# A helical minibinder against tRNA pseudouridine synthase B

The surface under review, on tRNA pseudouridine synthase B from Eubacteriales, is a stretch of β-strands bordered by loops and a helix. It presents a mixture of nonpolar, polar and charged side chains.

Target sequence, possibly one domain of the protein: MNGVFNILKPPAMTSSDVVSHLRRILAEKRIGHTGTLDPGAAGVLPVCVGRATKIADYIMRGDKEYIAEITFGAATDTLDSYGTLTQECSCKVDKEALARVVPQFIGKLSQTPPMYSAVKHNGKKLYELARRGITVEKPPREVSVYEIEILEGECNRFLLRIACSKGTYIRTLCADIGVALSCCAYTSFLLRTKTCGYEVQNSYTLAEIEELAEGGEAERAMLPMEDALGFMQQICCPGHLFRFLTTGRPIDLTKTDIRIEPDTEYAVYCRNELIGIGKKAGNTLKIVSTLKLLGDTSSGTVNAK

Starting binder, 66 residues with two helices: MRREREELEKMERQLRGVLDRFERHVRRSKSGDLEEYLEILEYVAERFIEWYEAQERKAWRRRRRR

A model of the two together, with the target as the first chain:
């Protein structure tokens, strides 16, 4: 099976736990997720199966949306409600004070990855080091926050909708908003509602996938790989190139009307099928990630010539 | 396990608290724009309750299969 499951990750499971669970219930080894969610967070976690694991990195790069609660008056070591209290302050933040600060956090931002994260240092993840009491400060990373909307708030707690780029740490964003208001803050609730166009209202729980799998119907919940590549420019190759494309042969662009830019990746279609991801290599189009193989036939029959 | 169950219960309480506060806000404001976010939160809460109940059914069945 080749495709993407839009999984609703429950709290108390890691993203890796979700993948391990799916490997068991689907009896499938080629499974990977597309972007770590914190164990305490919930929300959309697209999971790639089979050949779709080749596009996991593209999904991981996609834009995100969250609903988060920011709570002022305390800080924790994890920057969320699951950590240990490190600071308290007697601040009163109303909606108007928050609204005045929010625009400072829209646009390109510099963030230092939190210590309780999957970011690596010398081959080890930061959260593994943090659990051992070891602290490492990583250099800041640039992220983009497109929108922050204050949905509601009372008593130093505010619900935010946040649209942002890959690599944005909502926990860090909330803590930094606290600093800007001369207060401490942490993320008291976090839900990823969208990633790379996958939406939470269209997701499946693990229990639902398990039920479908027991009935031999798991593929009913599986989405095509094309859905994940909608951000990518497309090229449609003439049908006679199908065997060249599906066998990995470079296409001589000087003999075609195909125009592509250097250093740009394209979703390559032929005969209304997604063949793979292609790039310009000199005067050729080369498939760099093959998503469709020649000769898939029913019941495992031999290849067509 | 007991730790996983405690984390789920904490998340359920947090989500329920957020839903209750936000529902009151949406009803007072009468804003149609906010209703979509309330529906998303309600949807997610329902799915977590279903997931939690499924985990408890699995644990109960394991205890009976001795």
């Amino acid at each position: 099976m080749n495709g993407v499951f839009n999984i609703l990750k429950p709290p108390a499971m890691t993203s890796s736990d979700v993948v391990s669970h799916l490997r068991r219930i689907l009896a499938e080894k080629r499974i990977g997720h597309t972007g770590t969610l914190d164990p305490g967070a919930a929300g959309v976690l697209p999971v790639c199966v089979g050949r779709a694991t080749k596009i996991a990195d593209y999904i991981m790069r996609g834009d995100k949306e969250y609903i988060a609660e920011i709570t002022f008056g305390a800080a924790t070591d994890t920057l969320d409600s699951y950590g240990t209290l490190t600071q308290e302050c007697s601040c009163k933040v109303d909606k108007e004070a928050l609204a005045r600060v929010v625009p400072q956090f829209i646009g390109k931002l510099s963030q230092t990855p939190p210590m309780y994260s999957a970011v690596k240092h010398n081959g080890k993840k930061l959260y593994e080091l943090a659990r051992r009491g070891i602290t490492v400060e990583k250099p800041p990373r640039e992220v983009s926050v497109y929108e922050i909307e204050i949905l509601e708030g009372e008593c130093n707690r505010f619900l935010l909708r946040i649209a942002c780029s890959k690599g944005t740490y909502i926990r860090t964003l909330c803590a930094d908003i606290g600093v800007a208001l001369s207060c401490c803050a942490y993320t008291s609730f976090l839900l990823r509602t969208k990633t790379c166009g996958y939406e939470v209202q269209n997701s499946y729980t693990l229990a639902e996938i398990e039920e479908l799998a027991e009935g031999g119907e798991a593929e009913r919940a599986m989405l095509p790989m094309e859905d994940a590549l909608g951000f990518m420019q497309q090229i449609c190759c003439p049908g006679h190139l199908f065997r060249f494309l599906t066998t990995g042969r470079p296409i001589d662009l000087t003999k075609t009307d195909i125009r592509i830019e250097p250093d740009t990746e394209y979703a390559v279609y032929c005969r209304n099928e997604l063949i793979g991801i292609g790039k310009k290599a000199g005067n050729t189009l080369k498939i760099v990630s093959t998503l469709k193989l020649l000769g898939d036939t029913s019941s495992g029959t031999v290849n067509a010539k | 396990m007991r730790r996983e169950r405690e984390e789920l219960e904490k998340m359920e309480r947090q989500l329920r608290g957020v839903l209750d506060r936000f529902e009151r806000h949406v009803r007072r404001s009468k804003s149609g724009d906010l209703e979509e976010y309330l529906e998303i939160l309600e949807y997610v809460a329902e799915r977590f309750i279903e997931w939690y109940e499924a985990q408890e059914r699995k644990a109960w069945r394991r205890r009976r299969r001795r």

All structures and outcomes here are computed predictions, with no binding measurements behind them. Each trial edits the baseline, meaning the best design so far, and is judged against it. Edits always refer to the binder.

## The middle of helix 2 and the length of helix 1

Trial 1 makes Y43V in helix 2 and is disfavored by the calculation. Neither this variant nor the starting design is placed reliably on the target, so contacts cannot explain the result. Valine is smaller than tyrosine and tends to fit helices poorly, either of which might matter.

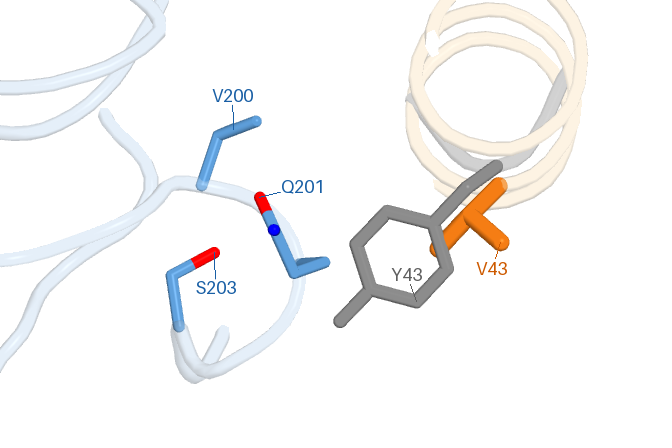
Y43V is shown with the old side chain in gray, the new one in orange, and target V200, Q201 and S203 in blue. The close-ups each come from a single predicted structure, whose polar contacts are dashed; the description keeps to bonds found in a majority of the models.

Trial 2 combines K10M and R21Q in helix 1, and the design is predicted to bind worse. Two positive side chains give way to neutral ones, but with the binder's position still uncertain, no particular lost interaction can be blamed.

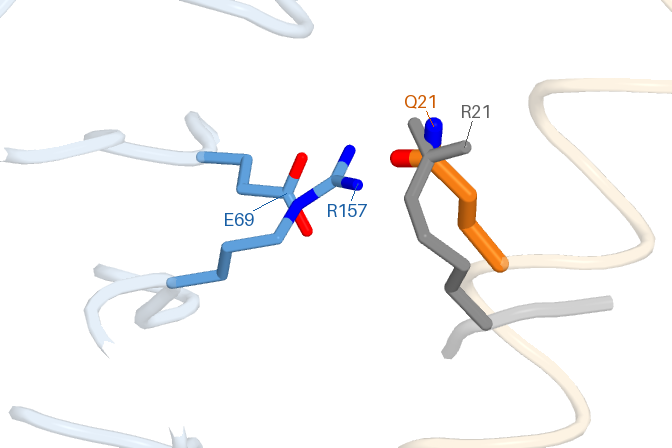
R21Q is shown near target E69 and R157, with the old binder laid onto the new pose.

Trial 3, E4Y with F22R, is less likely to bind, by the model. Helix 1 gains an aromatic ring near its start and trades another for a charge farther along. Again no dependable binding mode emerges to explain the outcome.

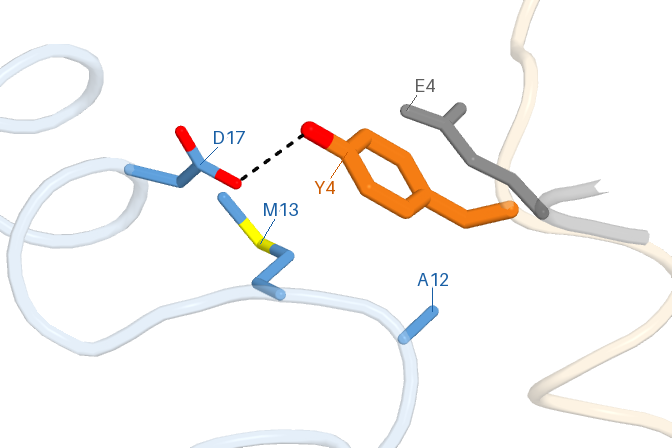
E4Y is shown with target A12, M13 and D17.

Trial 4 pairs R47K with W51Q in helix 2, and the modelled interface improves greatly. The binder now takes up a well-defined position. Its K47 lies against target L8, T205 and E208 and forms a salt bridge with E208, while its Q51 grazes target T205, L206 and A207.

Lysine plausibly suits this spot because its carbon chain can cover a leucine while its tip reaches an acid. Removing the bulky tryptophan may also let the helix settle, but the trial does not separate these effects. Both edits enter the baseline.

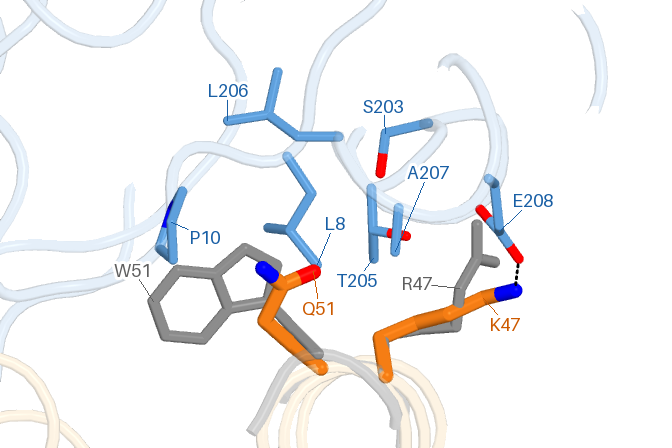
R47K and W51Q are shown with target L8, T205, L206, A207 and E208.

## The strand face and its edges

Trial 5 makes H25E in helix 1, and the modelled interaction gets much weaker. Binder H25 hydrogen bonds to the backbone of target L151 and rests against target E152. Glutamate keeps only the E152 contact. The likely cost is the lost hydrogen bond, together with one acid sitting beside another. A new salt bridge from binder R21 to target E152 does not make up for it.

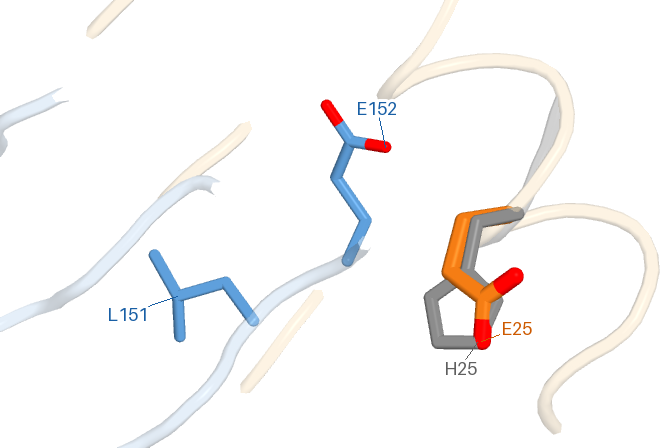
H25E is shown beside target L151 and E152.

Trial 6, L41Y with K47N in helix 2, is strongly disfavored by the calculation. In the baseline, binder L41 sits against target I67 and F189, and binder K47 pairs with target E208. The variant no longer docks convincingly. Tyrosine may be too large for the nonpolar site, and asparagine is short and uncharged, so either edit could be responsible.

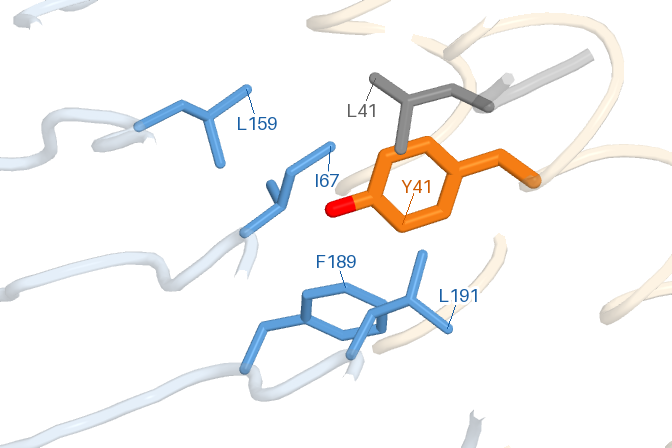
L41Y is shown among target I67, L159, F189 and L191.

## The proline loop and the interface rim

Trial 7 makes F48L in helix 2, and the design is predicted to bind better. Binder F48 contacts target L8, P11 and A42, whereas leucine contacts target L8, P10 and P11. Nearby, binder Q51 now settles against target T205 and hydrogen bonds to the backbone of target L206. The smaller hydrophobic side chain appears to seat this part of the helix more closely. F48L is carried forward.

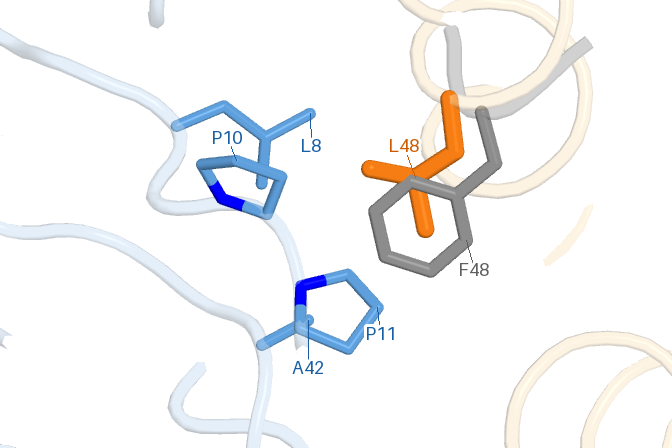
F48L is shown with target L8, P10, P11 and A42.

Trial 8 combines L8F in helix 1 with L34K in helix 2, and the modelled interface deteriorates. Binder L8 rests on target P11, but phenylalanine finds no lasting contact. Binder K34 meets target L151 more fully than the leucine does, while binder D33 comes close to the like charge of target E149. The lost proline contact or that repulsion could account for the decline.

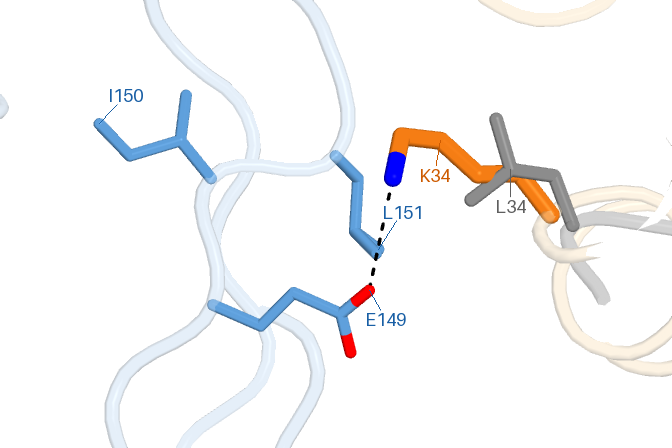
L34K is shown near target E149, I150 and L151.

Trial 9 makes L8F again, now with L15H in the same helix, and predicted binding is about unchanged. Binder F8 gives up target P11 and only brushes target A12, while binder H15 keeps the leucine's contact with target F189.

Neighboring contacts rearrange. Binder M11 leaves target F189 for A12 and Y82, and binder Q14 gains a hydrogen bond to target Y82. Binder E7 and K10 lose their packing against target A12 and S81, respectively. These gains and losses may roughly cancel, and neither edit is kept.

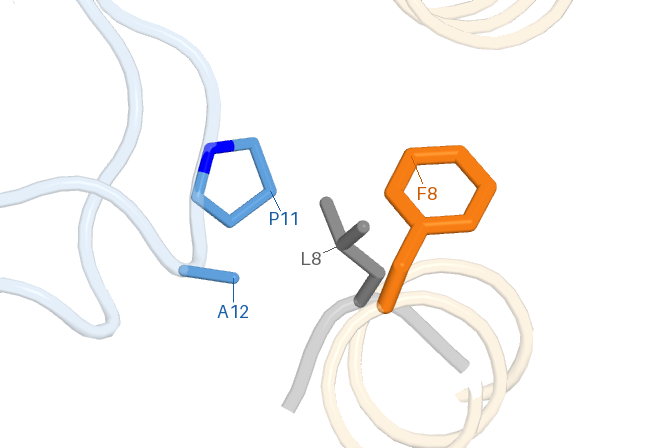
The binder's L8F is shown beside target P11 and A12.

Trial 10, E4Q with R65A, leaves the modelled interaction about as strong as before. Binder position 4, early in helix 1, touches target A12 with either side chain. Binder position 65, at the end of helix 2, has no persistent partner in either form. Neither charge seems important to the interface, and the baseline stands.

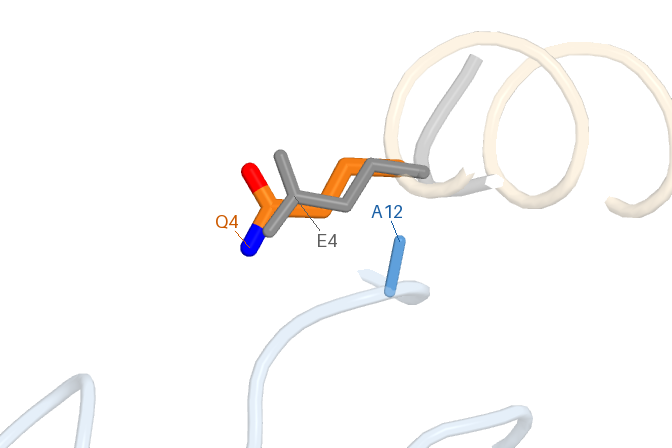
E4Q is shown next to target A12.

Trial 11 joins L34M and I40D in helix 2, and the design is far less likely to bind, by the model. Binder M34 makes firmer contact with target L151 than the leucine does. Binder I40 lies against target Q201, whereas aspartate hydrogen bonds to that residue and touches target V200. The backbone of binder E39 also gains a hydrogen bond to target Q201.

These added contacts do not explain the loss. One possibility is that partly burying a carboxylate beside a valine costs more than the hydrogen bonds return, though I40D is not tested alone.

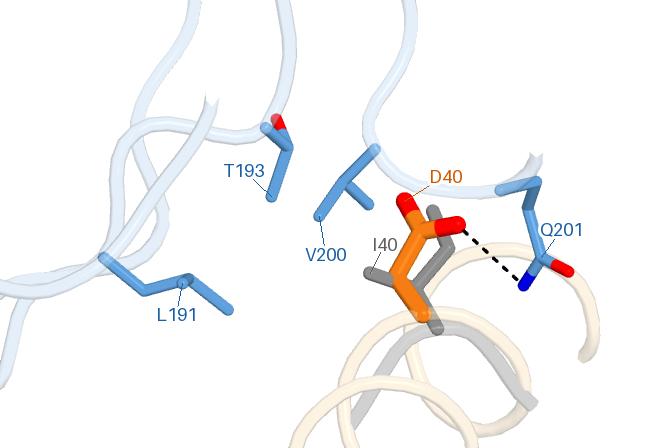
I40D is shown with target L191, T193, V200 and Q201.

## The patch around target F189 and its flanks

Trial 12 makes M11F and Q14T in helix 1 and is favored by the calculation. Binder F11 keeps the methionine's contacts with target P11, A42 and F189 and adds target A41. Binder T14 rests against target F189, giving up the glutamine's hydrogen bonds to target S81 and the backbone of target S188. On helix 2, binder Q51 gains a hydrogen bond to target T205.

Fuller coverage of the nonpolar patch may outweigh the lost polar contacts, although neither edit can take the credit alone. Both join the baseline.

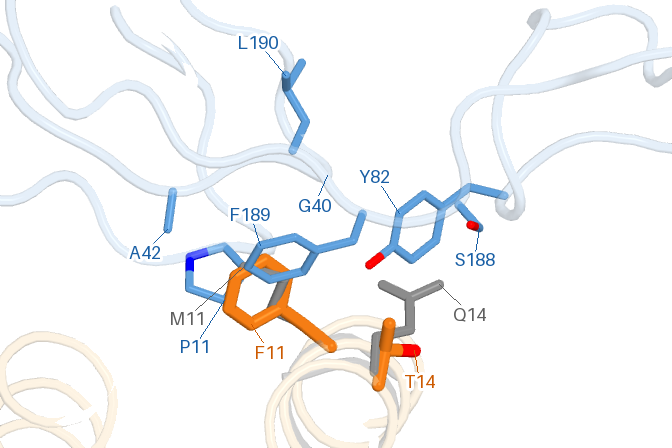
M11F and Q14T are shown with target P11, A42, Y82, S188 and F189.

Trial 13, L41R with K47R in helix 2, is predicted to bind far worse. The model can no longer place the binder reliably, so neither the contacts of binder L41 with target I67 and F189 nor the salt bridge from binder K47 to target E208 has a clear counterpart. A charge at the nonpolar site is a plausible cause. Arginine at binder position 47 preserves the charge, but it also occurs in the poorly placed starting design and cannot be assumed harmless.

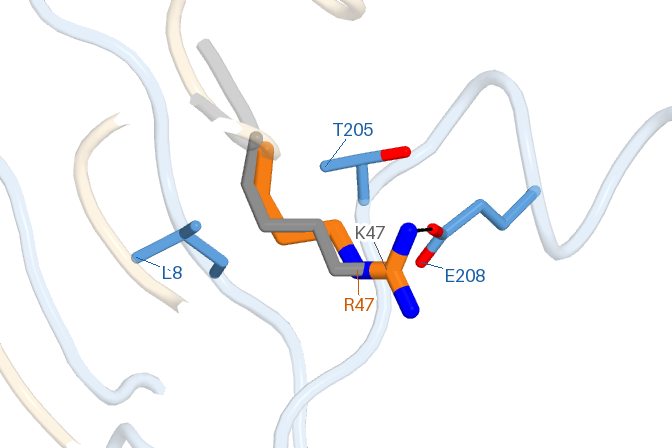
K47R is shown with target L8, T205 and E208.

Trial 14 combines K10Q in helix 1 with L48D in helix 2, and the modelled interaction gets weaker. Like the lysine, binder Q10 touches target Y82 and hydrogen bonds to the backbone of target S81, and it adds a bond to that serine's side chain. Binder D48 only skims target P11, where leucine covers target L8, P10 and P11.

Binder Q51 also loses its packing against target T205 and its bond to the backbone of target L206. Binder K58 loses its salt bridge with target E214, while binder E4 gains contact with target A12. The losses cluster on helix 2, which makes aspartate on a nonpolar surface the likelier cause, without proving it.

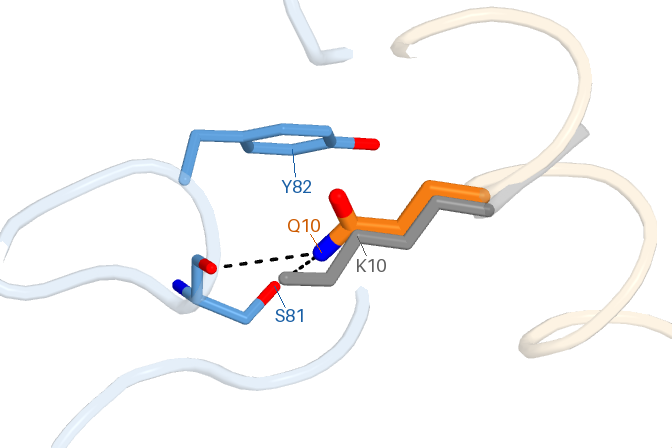
K10Q is shown beside target S81 and Y82.

Trial 15 makes E4K in helix 1 and V44M in helix 2, and the modelled interface deteriorates sharply. In the baseline, binder E4 hardly reaches target A12, while binder V44 fits against target L191 and V200. The variant has no trustworthy placement. Methionine may be too long for the space that valine fills, although the charge reversal could also contribute.

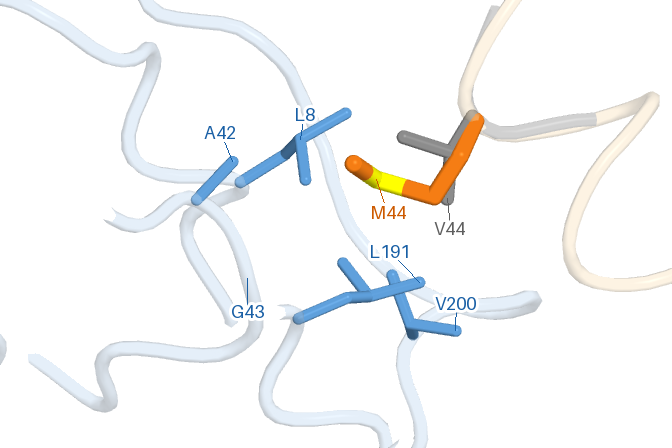
V44M is shown among target L8, A42, G43, L191 and V200.

## The whole interface

The best design is the one from trial 12, carrying M11F, Q14T, R47K, F48L and W51Q. It is predicted to bind far better than the start, and its interface is modelled with confidence.

Final sequence: MRREREELEKFERTLRGVLDRFERHVRRSKSGDLEEYLEILEYVAEKLIEQYEAQERKAWRRRRRR

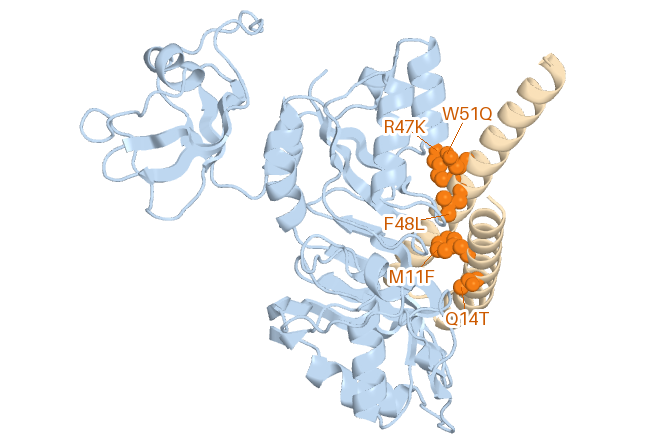
The final complex is shown with the target in pale blue, the binder in pale orange, and side chains that differ from the start as orange spheres.

The predictions favor a closely fitted, largely nonpolar center. Binder F11, T14, L15, V18 and L41 surround target F189, and binder F22 and Y37 extend the coverage to target L151. Binder V44 supplies a compact side chain against target L191 and V200. At binder position 48, facing target L8, P10 and P11, leucine is preferred to phenylalanine.

Around that center, they favor polar side chains with specific partners. Binder H25 hydrogen bonds to the backbone of target L151, and binder Q51 to target T205 and the backbone of target L206 and A207. Lysines meet the target's acidic helix, with binder K47 pairing with target E208 and binder K58 with target E210 and E214. Tyrosine is preferred to valine at binder position 43, where in the final model it bonds to the backbone of target Q201 and S203.

The clearest thing to avoid is glutamate at binder position 25. On the less direct evidence of paired edits, the predictions also discourage aspartate at binder positions 40 and 48, tyrosine or arginine at 41, methionine at 44, and asparagine or arginine in place of the lysine at 47.